A minibinder against an LLM class flavin-dependent oxidoreductase

Target sequence: MTRPFRLGVLTRVYAPDASPRVLHDTLALIDTAEALGFDSAWVAQHHFGSETGRLPSPLVLLAAAARRTRRIALGTGVIVLPLESVLRVAEDAAVLDALADGRLQLGVGAGFEPDVFAAFGRARARGAAGRRARVVAARA

Starting binder: MKIYPFESDEIESLDDNAVPVPLPPGRKAFVSADGRLLKVEPDYLDEDTVRLTVYYLDDEGEERSAEFVLKL

Modelled complex:
């Protein structure tokens, strides 16, 4: 009997402290979501112990998740692209997607935390930067 | 690989018909059913466990429900 609905889960990788336990718990969450029949899991990107979330490197965590899962789609929701080298993101995403047998869902966006942008010495990008990143990633 | 350019810094929904369901702390689920979704009712049994009841229309237009328990 086919289930008539689809399920996804997003985590901000939140914890009240900076312990690395939250990273292991996030991998366990993704394993659990797969076992429960979720179609996708998504992790957000945040920096500097943000009260919003704890994961600065979503592609690194998802590479570990890809090793532990077989079916679930793995997504970034979202990479804050103005804080990244677009070409490096494209290269890492291509490697991750290959390791995941095509399961990567690369979400990219502009971000909004002014203190983070200031620390990186970056200006917040608008939709044009996201479109360029899509073109570059498609060619990788 | 699929690429998703979002206008925000966080996914609000996977598609236009998906229903977000909070799963505190710092998580949410998304439920969609190709326009046949009627309602999603979470029942937070404890800090690590939520029961989701999904109400939908089947292929014959009859109201149905399904439950599943997410233990995180």
């Amino acid at each position: 009997m086919t289930r008539p609905f689809r399920l996804g889960v997003l985590t901000r990788v939140y914890a009240p402290d900076a312990s690395p336990r939250v990273l292991h718990d996030t991998l366990a969450l993704i394993d659990t979501a797969e076992a429960l029949g979720f179609d996708s899991a998504w992790v957000a990107q945040h920096h500097f112990g943000s009260e919003t979330g704890r994961l600065p490197s979503p592609l690194v965590l998802l590479a570990a998740a890809a090793r532990r899962t077989r079916r679930i789609a793995l997504g970034t929701g979202v990479i804050v692209l103005p804080l990244e080298s677009v070409l490096r993101v494209a290269e890492d995403a291509a490697v991750l997607d290959a390791l995941a047998d095509g399961r990567l869902q690369l979400g990219v966006g502009a971000g909004f935390e002014p203190d983070v942008f200031a620390a990186f010495g970056r200006a917040r990008a608008r939709g044009a930067a996201g479109r360029r990143a899509r073109v570059v990633a498609a060619r990788a | 690989m699929k690429i998703y350019p979002f206008e925000s810094d966080e996914i609000e929904s996977l598609d236009d018909n998906a229903v977000p369901v909070p799963l505190p702390p710092g998580r949410k689920a998304f439920v969609s059913a190709d326009g046949r979704l009627l309602k999603v009712e979470p029942d937070y049994l404890d800090e690590d466990t939520v029961r989701l009841t999904v109400y939908y229309l089947d292929d014959e237009g009859e109201e149905r429900s399904a439950e599943f328990v997410l233990k995180l």

The target was an LLM class flavin-dependent oxidoreductase from Pseudomonadota. The site centred on two of its strands, Arg6 to Thr11 and Leu104 to Val108, each paired with a strand of the 72-residue binder through backbone hydrogen bonds. Around them lay the target's nonpolar Phe5, Leu29, Phe38 and Trp42 and its charged Arg6, Arg12 and Asp97. All structures and outcomes here were computed by a model, and remain plausible but untested predictions. Each mutant was compared with its parent, the best design up to that point.

With p.Asp9Phe/p.Ser32Ile, the modelled interface deteriorated sharply. In the parent, binder Asp9 lay against target Gly111 and Phe112, and binder Ser32 shared a backbone hydrogen bond with target Arg6. The mutant could not be placed reliably. Both swaps made small polar residues bulky and hydrophobic, but their effects could not be separated.

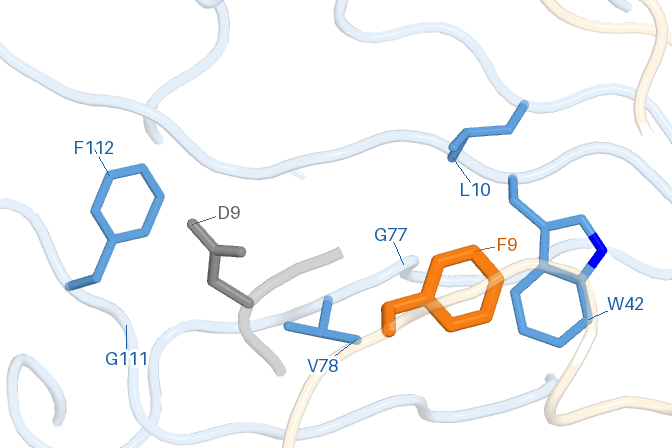
The p.Asp9Phe swap laid onto the parent's pose near target Gly111 and Phe112, with the old side chain gray, the new one orange and target residues blue. Dashes in these pictures mark polar contacts in a single prediction; some don't hold up in repeat predictions, and the text doesn't count them.

The mutant p.Gly26Ser/p.Leu70Arg was predicted to diminish binding greatly. Binder Gly26 had bonded backbone to backbone with target Arg12, and binder Leu70 had rested on target Phe38. No trustworthy complex emerged. Serine may have strained a loop that relied on glycine's flexibility, or arginine may have put a charge on a nonpolar patch.

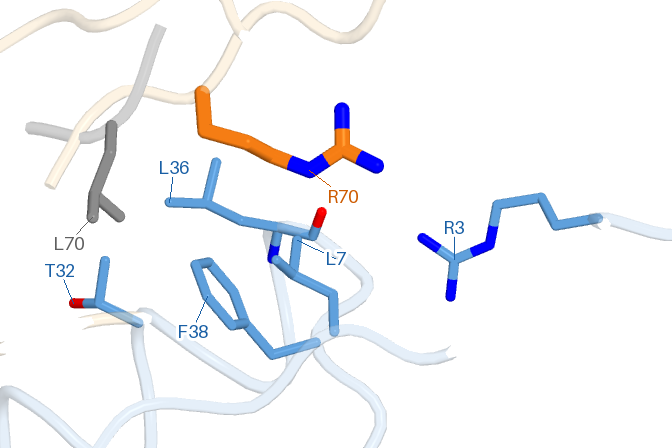
The p.Leu70Arg swap with target Thr32, Leu36 and Phe38.

The pair p.Met1Tyr/p.Glu10Asp was predicted to be neutral. Binder Tyr1 kept methionine's contacts with target Ala93, Asp97, Leu104 and Leu106 and added Ala94 and Arg139. The shorter binder Asp10 let go of target Leu10 and Arg12, and binder Lys2 lost its backbone bond to target Leu104. Gains and losses may have cancelled.

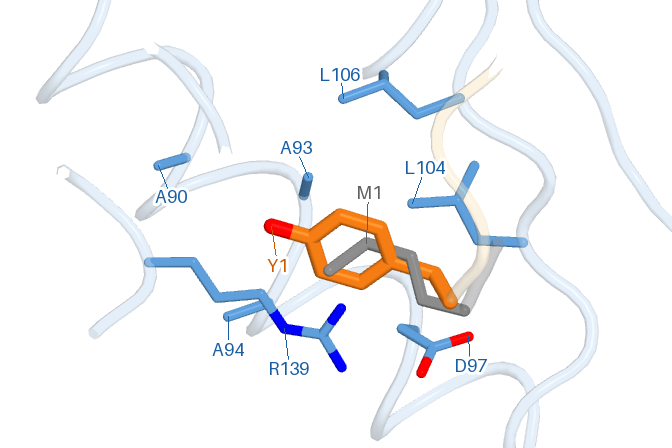
The p.Met1Tyr swap with target Ala93, Asp97, Leu104 and Arg139.

For p.Gly26Ile/p.Phe30Tyr, predicted affinity was far lower. The parent's Phe30 had paired with target Gly8 and covered target Leu10, while its Gly26 bonded to target Arg12. The mutant's placement was uncertain. A branched residue in the loop, or a hydroxyl against a nonpolar surface, could have been responsible.

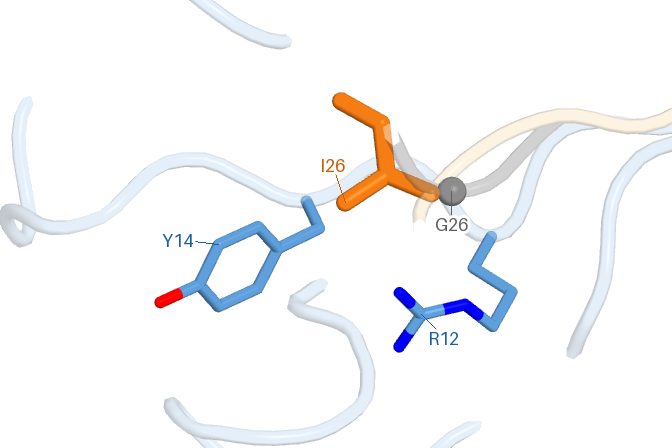
The p.Gly26Ile swap with target Arg12 and Tyr14.

The combination p.Phe6Leu/p.Ala33Phe was predicted to be strongly deleterious. Binder Phe6 had lain against target Val78 and Gly107, its backbone bonded to Val108, and binder Ala33 had touched target Phe5. The model found no dependable arrangement, leaving open whether losing one ring or adding the other mattered more.

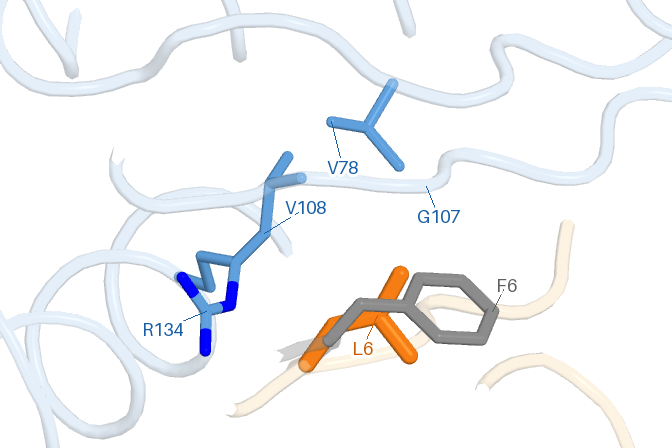
The p.Phe6Leu swap with target Val78, Gly107 and Val108.

With p.Ala29Glu/p.Val31Met, predicted affinity fell steeply. Binder Ala29 had only grazed target Gly8, Val9 and Phe38, while binder Val31 fitted against target Phe5 and Leu7. The mutant had no reliable binding geometry. Both positions belonged to a pairing strand, where a new charge or a longer side chain may have lacked room.

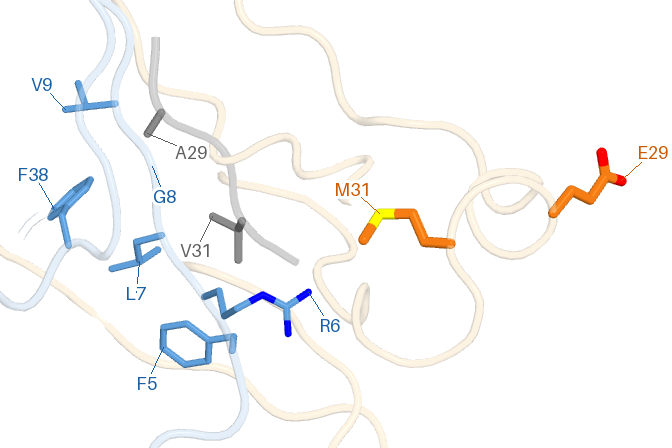
The p.Ala29Glu/p.Val31Met swaps laid onto the parent's pose near target Phe5, Leu7, Val9 and Phe38.

The mutant p.Lys2Ile/p.Gly26Ile was predicted to diminish binding severely, and its position on the target was unresolved. Binder Lys2 had bonded to target Leu104 and Leu106 through its backbone, which isoleucine could in principle also do. Suspicion therefore fell on binder Gly26, beside target Arg12, although it was never changed alone.

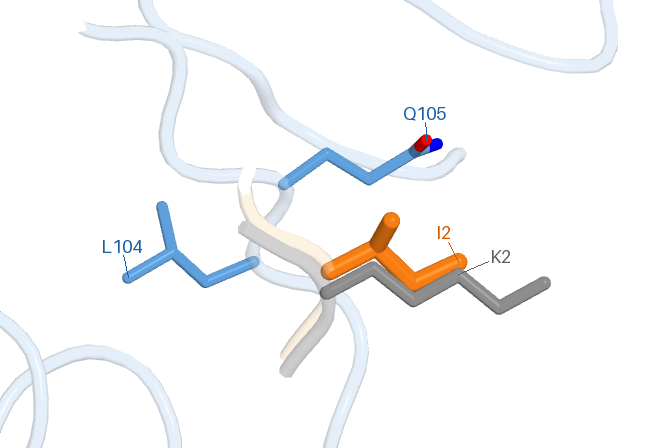
The p.Lys2Ile swap with target Leu104 and Gln105.

Under p.Pro5Val/p.Ala33Phe, the modelled interface deteriorated. Binder Pro5 had leaned on target Arg134, and binder Ala33 on target Phe5. The mutant could not be positioned with confidence. Crowding by the ring at position 33 was one possible reason, and loss of proline's rigidity another.

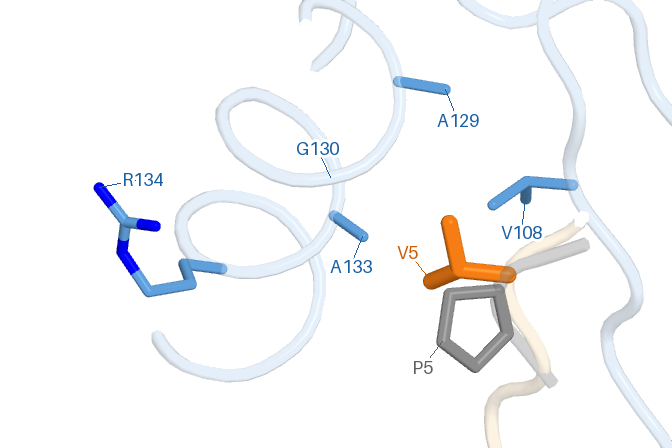
The p.Pro5Val swap with target Gly130, Ala133 and Arg134.

The pair p.Pro20Val/p.Leu70Ala was predicted to boost binding greatly. Binder position 20 made no lasting contact with either side chain, and Ala70 still touched target Phe38, as leucine had. Nearby, binder Phe68 gained target Leu36, and binder Leu72 gained Thr32 and Leu36, though binder Pro5 left target Arg134. The smaller residue at 70 may have let its neighbours settle against the target helix, but Val20 could have helped through the fold. This mutant became the parent.

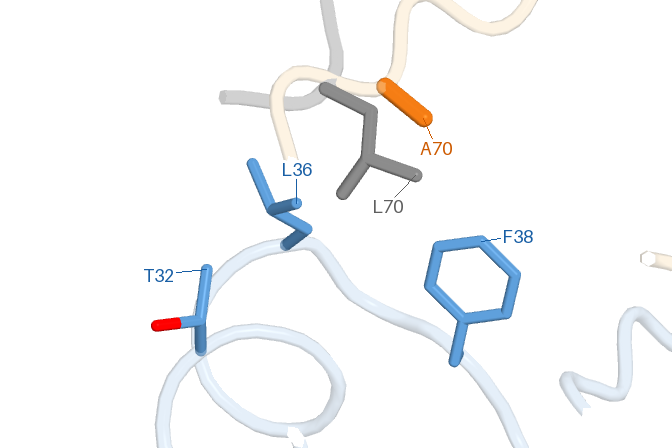
The p.Leu70Ala swap with target Thr32, Leu36 and Phe38.

For p.Asp9Met/p.Leu72Phe, predicted affinity was lower. Binder Met9 kept target Gly111 and Phe112 and added Val80, while binder Phe72 met the same target residues as leucine: Leu29, Thr32, Ala33, Leu36 and Phe38. The contacts did not explain the decline.

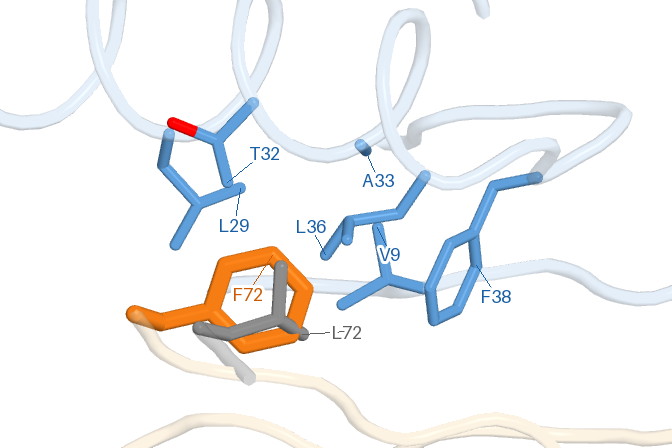
The p.Leu72Phe swap with target Leu29, Thr32, Leu36 and Phe38.

With p.Leu14Pro/p.Val19Ala, the modelled interface improved. Binder Pro14 sat against target Trp42, as leucine had, and position 19 stayed off the interface. Along the same loop, binder Glu10 picked up target Leu10 and a salt bridge to Arg12, and binder Ile11 gained a backbone bond to target Gly77. Proline may have steadied the loop, although neither swap was tested alone. Both were carried into the new parent.

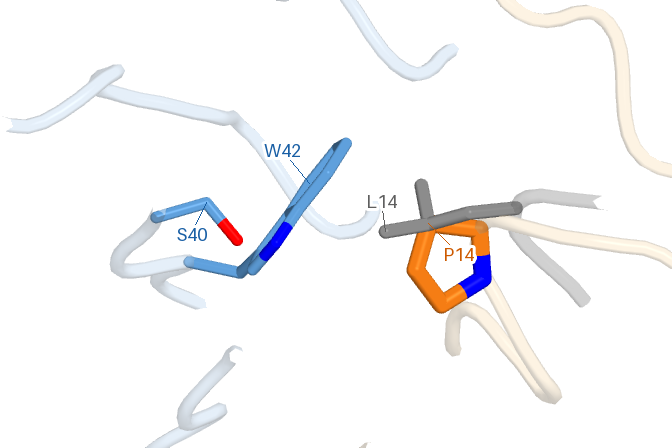
The p.Leu14Pro swap with target Ser40 and Trp42.

The combination p.Leu23Asp/p.Tyr56Trp was predicted to be highly deleterious. Binder Leu23 had just brushed target Val9, and binder Tyr56 had lain on target Pro4. No credible complex resulted. Aspartate in place of a hydrophobic strand residue might have unsettled the binder itself, or tryptophan might have been too large.

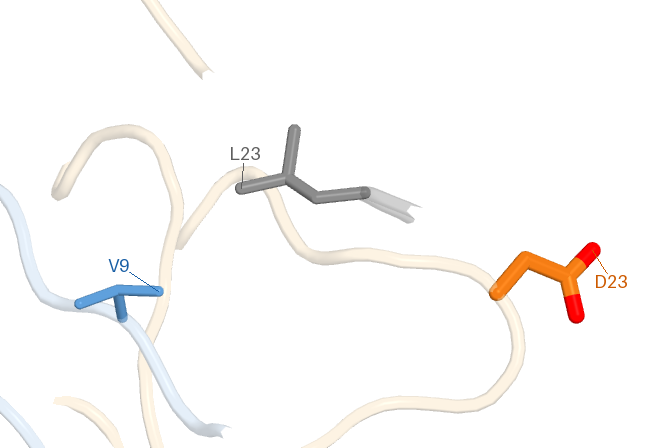
The p.Leu23Asp swap laid onto the parent's pose near target Val9.

The mutant p.Arg27Lys/p.Ala66Leu left predicted affinity essentially unchanged. Binder Lys27 kept arginine's contact with target Thr11 and reached Leu29, and binder Leu66 added target Pro4 to Phe5. Binder Leu72 meanwhile slipped off target Thr32. The swaps were tolerated together but were not retained.

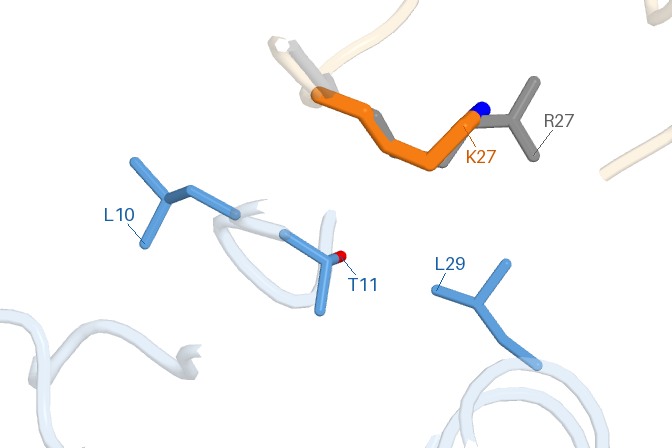
The p.Arg27Lys swap with target Leu10, Thr11 and Leu29.

Under p.Asp15Gly/p.Ala33Leu, the modelled interface deteriorated markedly. Glycine removed binder Asp15's salt bridge to target Arg6, while binder Leu33 touched target Phe5, as alanine had. Binder Glu10 also lost target Leu10 and Arg12, and binder Ile11 lost its backbone bond to target Gly77. Asp15 may have anchored that loop, though bulk at 33 could also have shifted the fit.

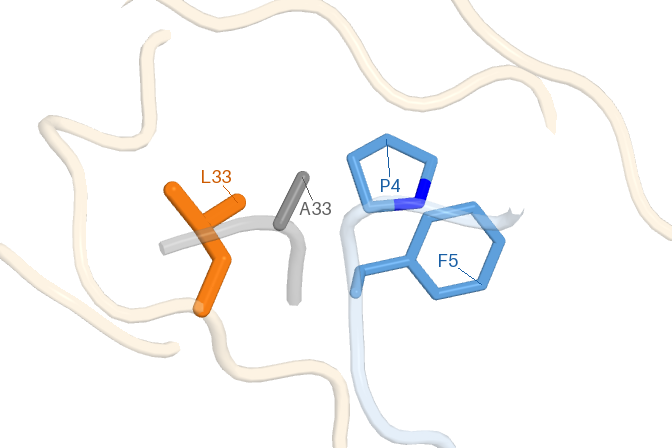
The p.Ala33Leu swap with target Pro4 and Phe5.

The pair p.Tyr4Met/p.Pro5Arg was predicted to be neutral. Binder Met4 lost tyrosine's hydrogen bond to target Gln105 but still lay against Trp42 and Gln105, and kept its backbone bonds to Leu106 and Val108. Binder Arg5, like proline, only skimmed target Val108 and Ala133. Strand pairing seemed to matter more here than the hydroxyl.

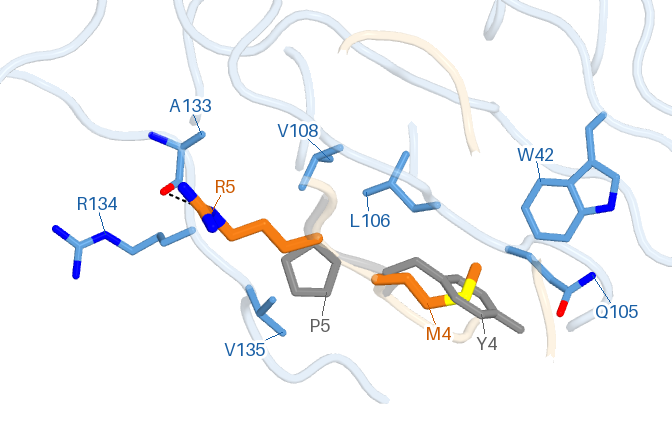
The p.Tyr4Met/p.Pro5Arg swaps with target Trp42, Gln105, Val108 and Ala133.

With p.Glu7Asp/p.Phe68Tyr, the modelled interface held steady. Binder Glu7 had bonded to the backbone of target Gly127, whereas Asp7 used its own backbone to bond to Arg126. Binder Tyr68 kept target Leu7 and Phe38, added Phe5, and traded nonpolar contact with Leu36 for a hydrogen bond to its backbone. These conservative swaps apparently exchanged interactions of similar worth.

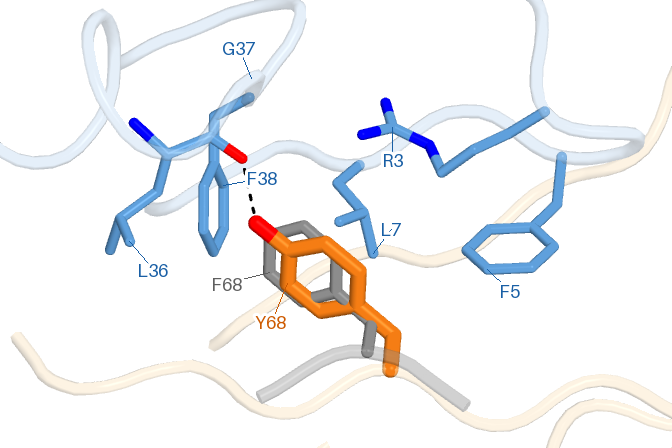
The p.Phe68Tyr swap with target Phe5, Leu7, Leu36 and Phe38.

For p.Pro5Glu/p.Ala33Phe, predicted affinity was much lower. Where proline had made only glancing contact, binder Glu5 formed a salt bridge with target Arg134 and a hydrogen bond to the Gly130 backbone. Binder Phe33 reached target Pro4 as well as Phe5, but binder Pro25 lost target Tyr14. New contacts were thus no guarantee of a better design, and the large ring at 33 may have displaced the binder.

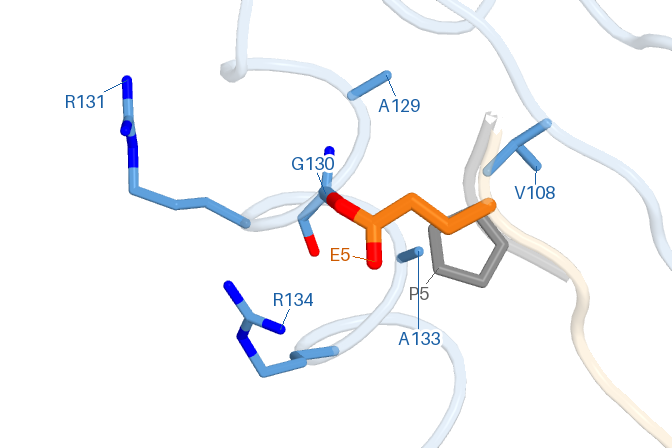
The p.Pro5Glu swap with target Gly130, Ala133 and Arg134.

The mutant p.Glu7Lys/p.Ala33Thr was predicted to diminish binding. Binder Lys7 gave up glutamate's hydrogen bond to target Gly127 and only grazed Ala110, while binder Thr33 kept alanine's contact with target Phe5. Either a positive charge near the target's arginine-rich stretch or a branched side chain at 33 could have been the cause.

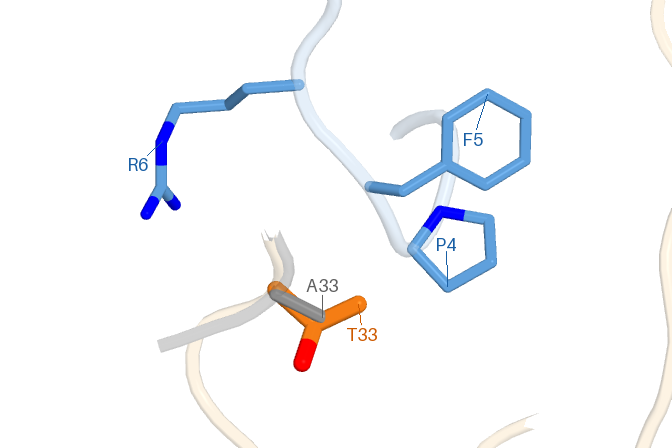
The p.Ala33Thr swap with target Pro4, Phe5 and Arg6.

The best design overall carried p.Leu14Pro/p.Val19Ala/p.Pro20Val/p.Leu70Ala. Its interface was modelled with confidence, and its predicted affinity was far higher than that of the starting binder.

Final binder: MKIYPFESDEIESPDDNAAVVPLPPGRKAFVSADGRLLKVEPDYLDEDTVRLTVYYLDDEGEERSAEFVAKL

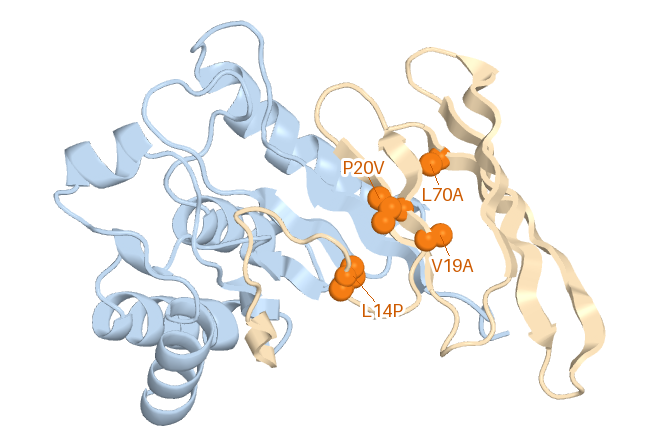
The whole final complex, with the target pale blue, the binder pale orange and the side chains that differ from the start as orange spheres.

The predictions favored a binder that paired with both target strands: binder positions 2, 4 and 6 with target Leu104, Leu106 and Val108, and positions 26, 28, 30 and 32 with target Arg12, Leu10, Gly8 and Arg6. Nonpolar side chains filled in around them, with binder Phe6 on target Val78, Ile11 and Pro14 on Trp42, Phe30 on Leu10, and Val31 on Phe5 and Leu7. The target's Leu36 and Phe38 patch was best served by an aromatic residue at binder position 68, a small alanine at 70 and leucine at 72. The best design also set acidic residues against target arginines, with binder Asp15 and Asp34 at Arg6 and Glu10 at Arg12. Binder positions 1, 4, 5, 27 and 66 tolerated some variation.

Because swaps always came in pairs, the warnings rested on patterns rather than isolated tests. The predictions favored keeping binder Gly26 and Ala33, since every mutant that enlarged either fared worse. They also argued against hydrophobic replacements for Asp9, removing the charge at 15, placing a positive charge at 7 or 70, and placing a negative one at 23 or 29.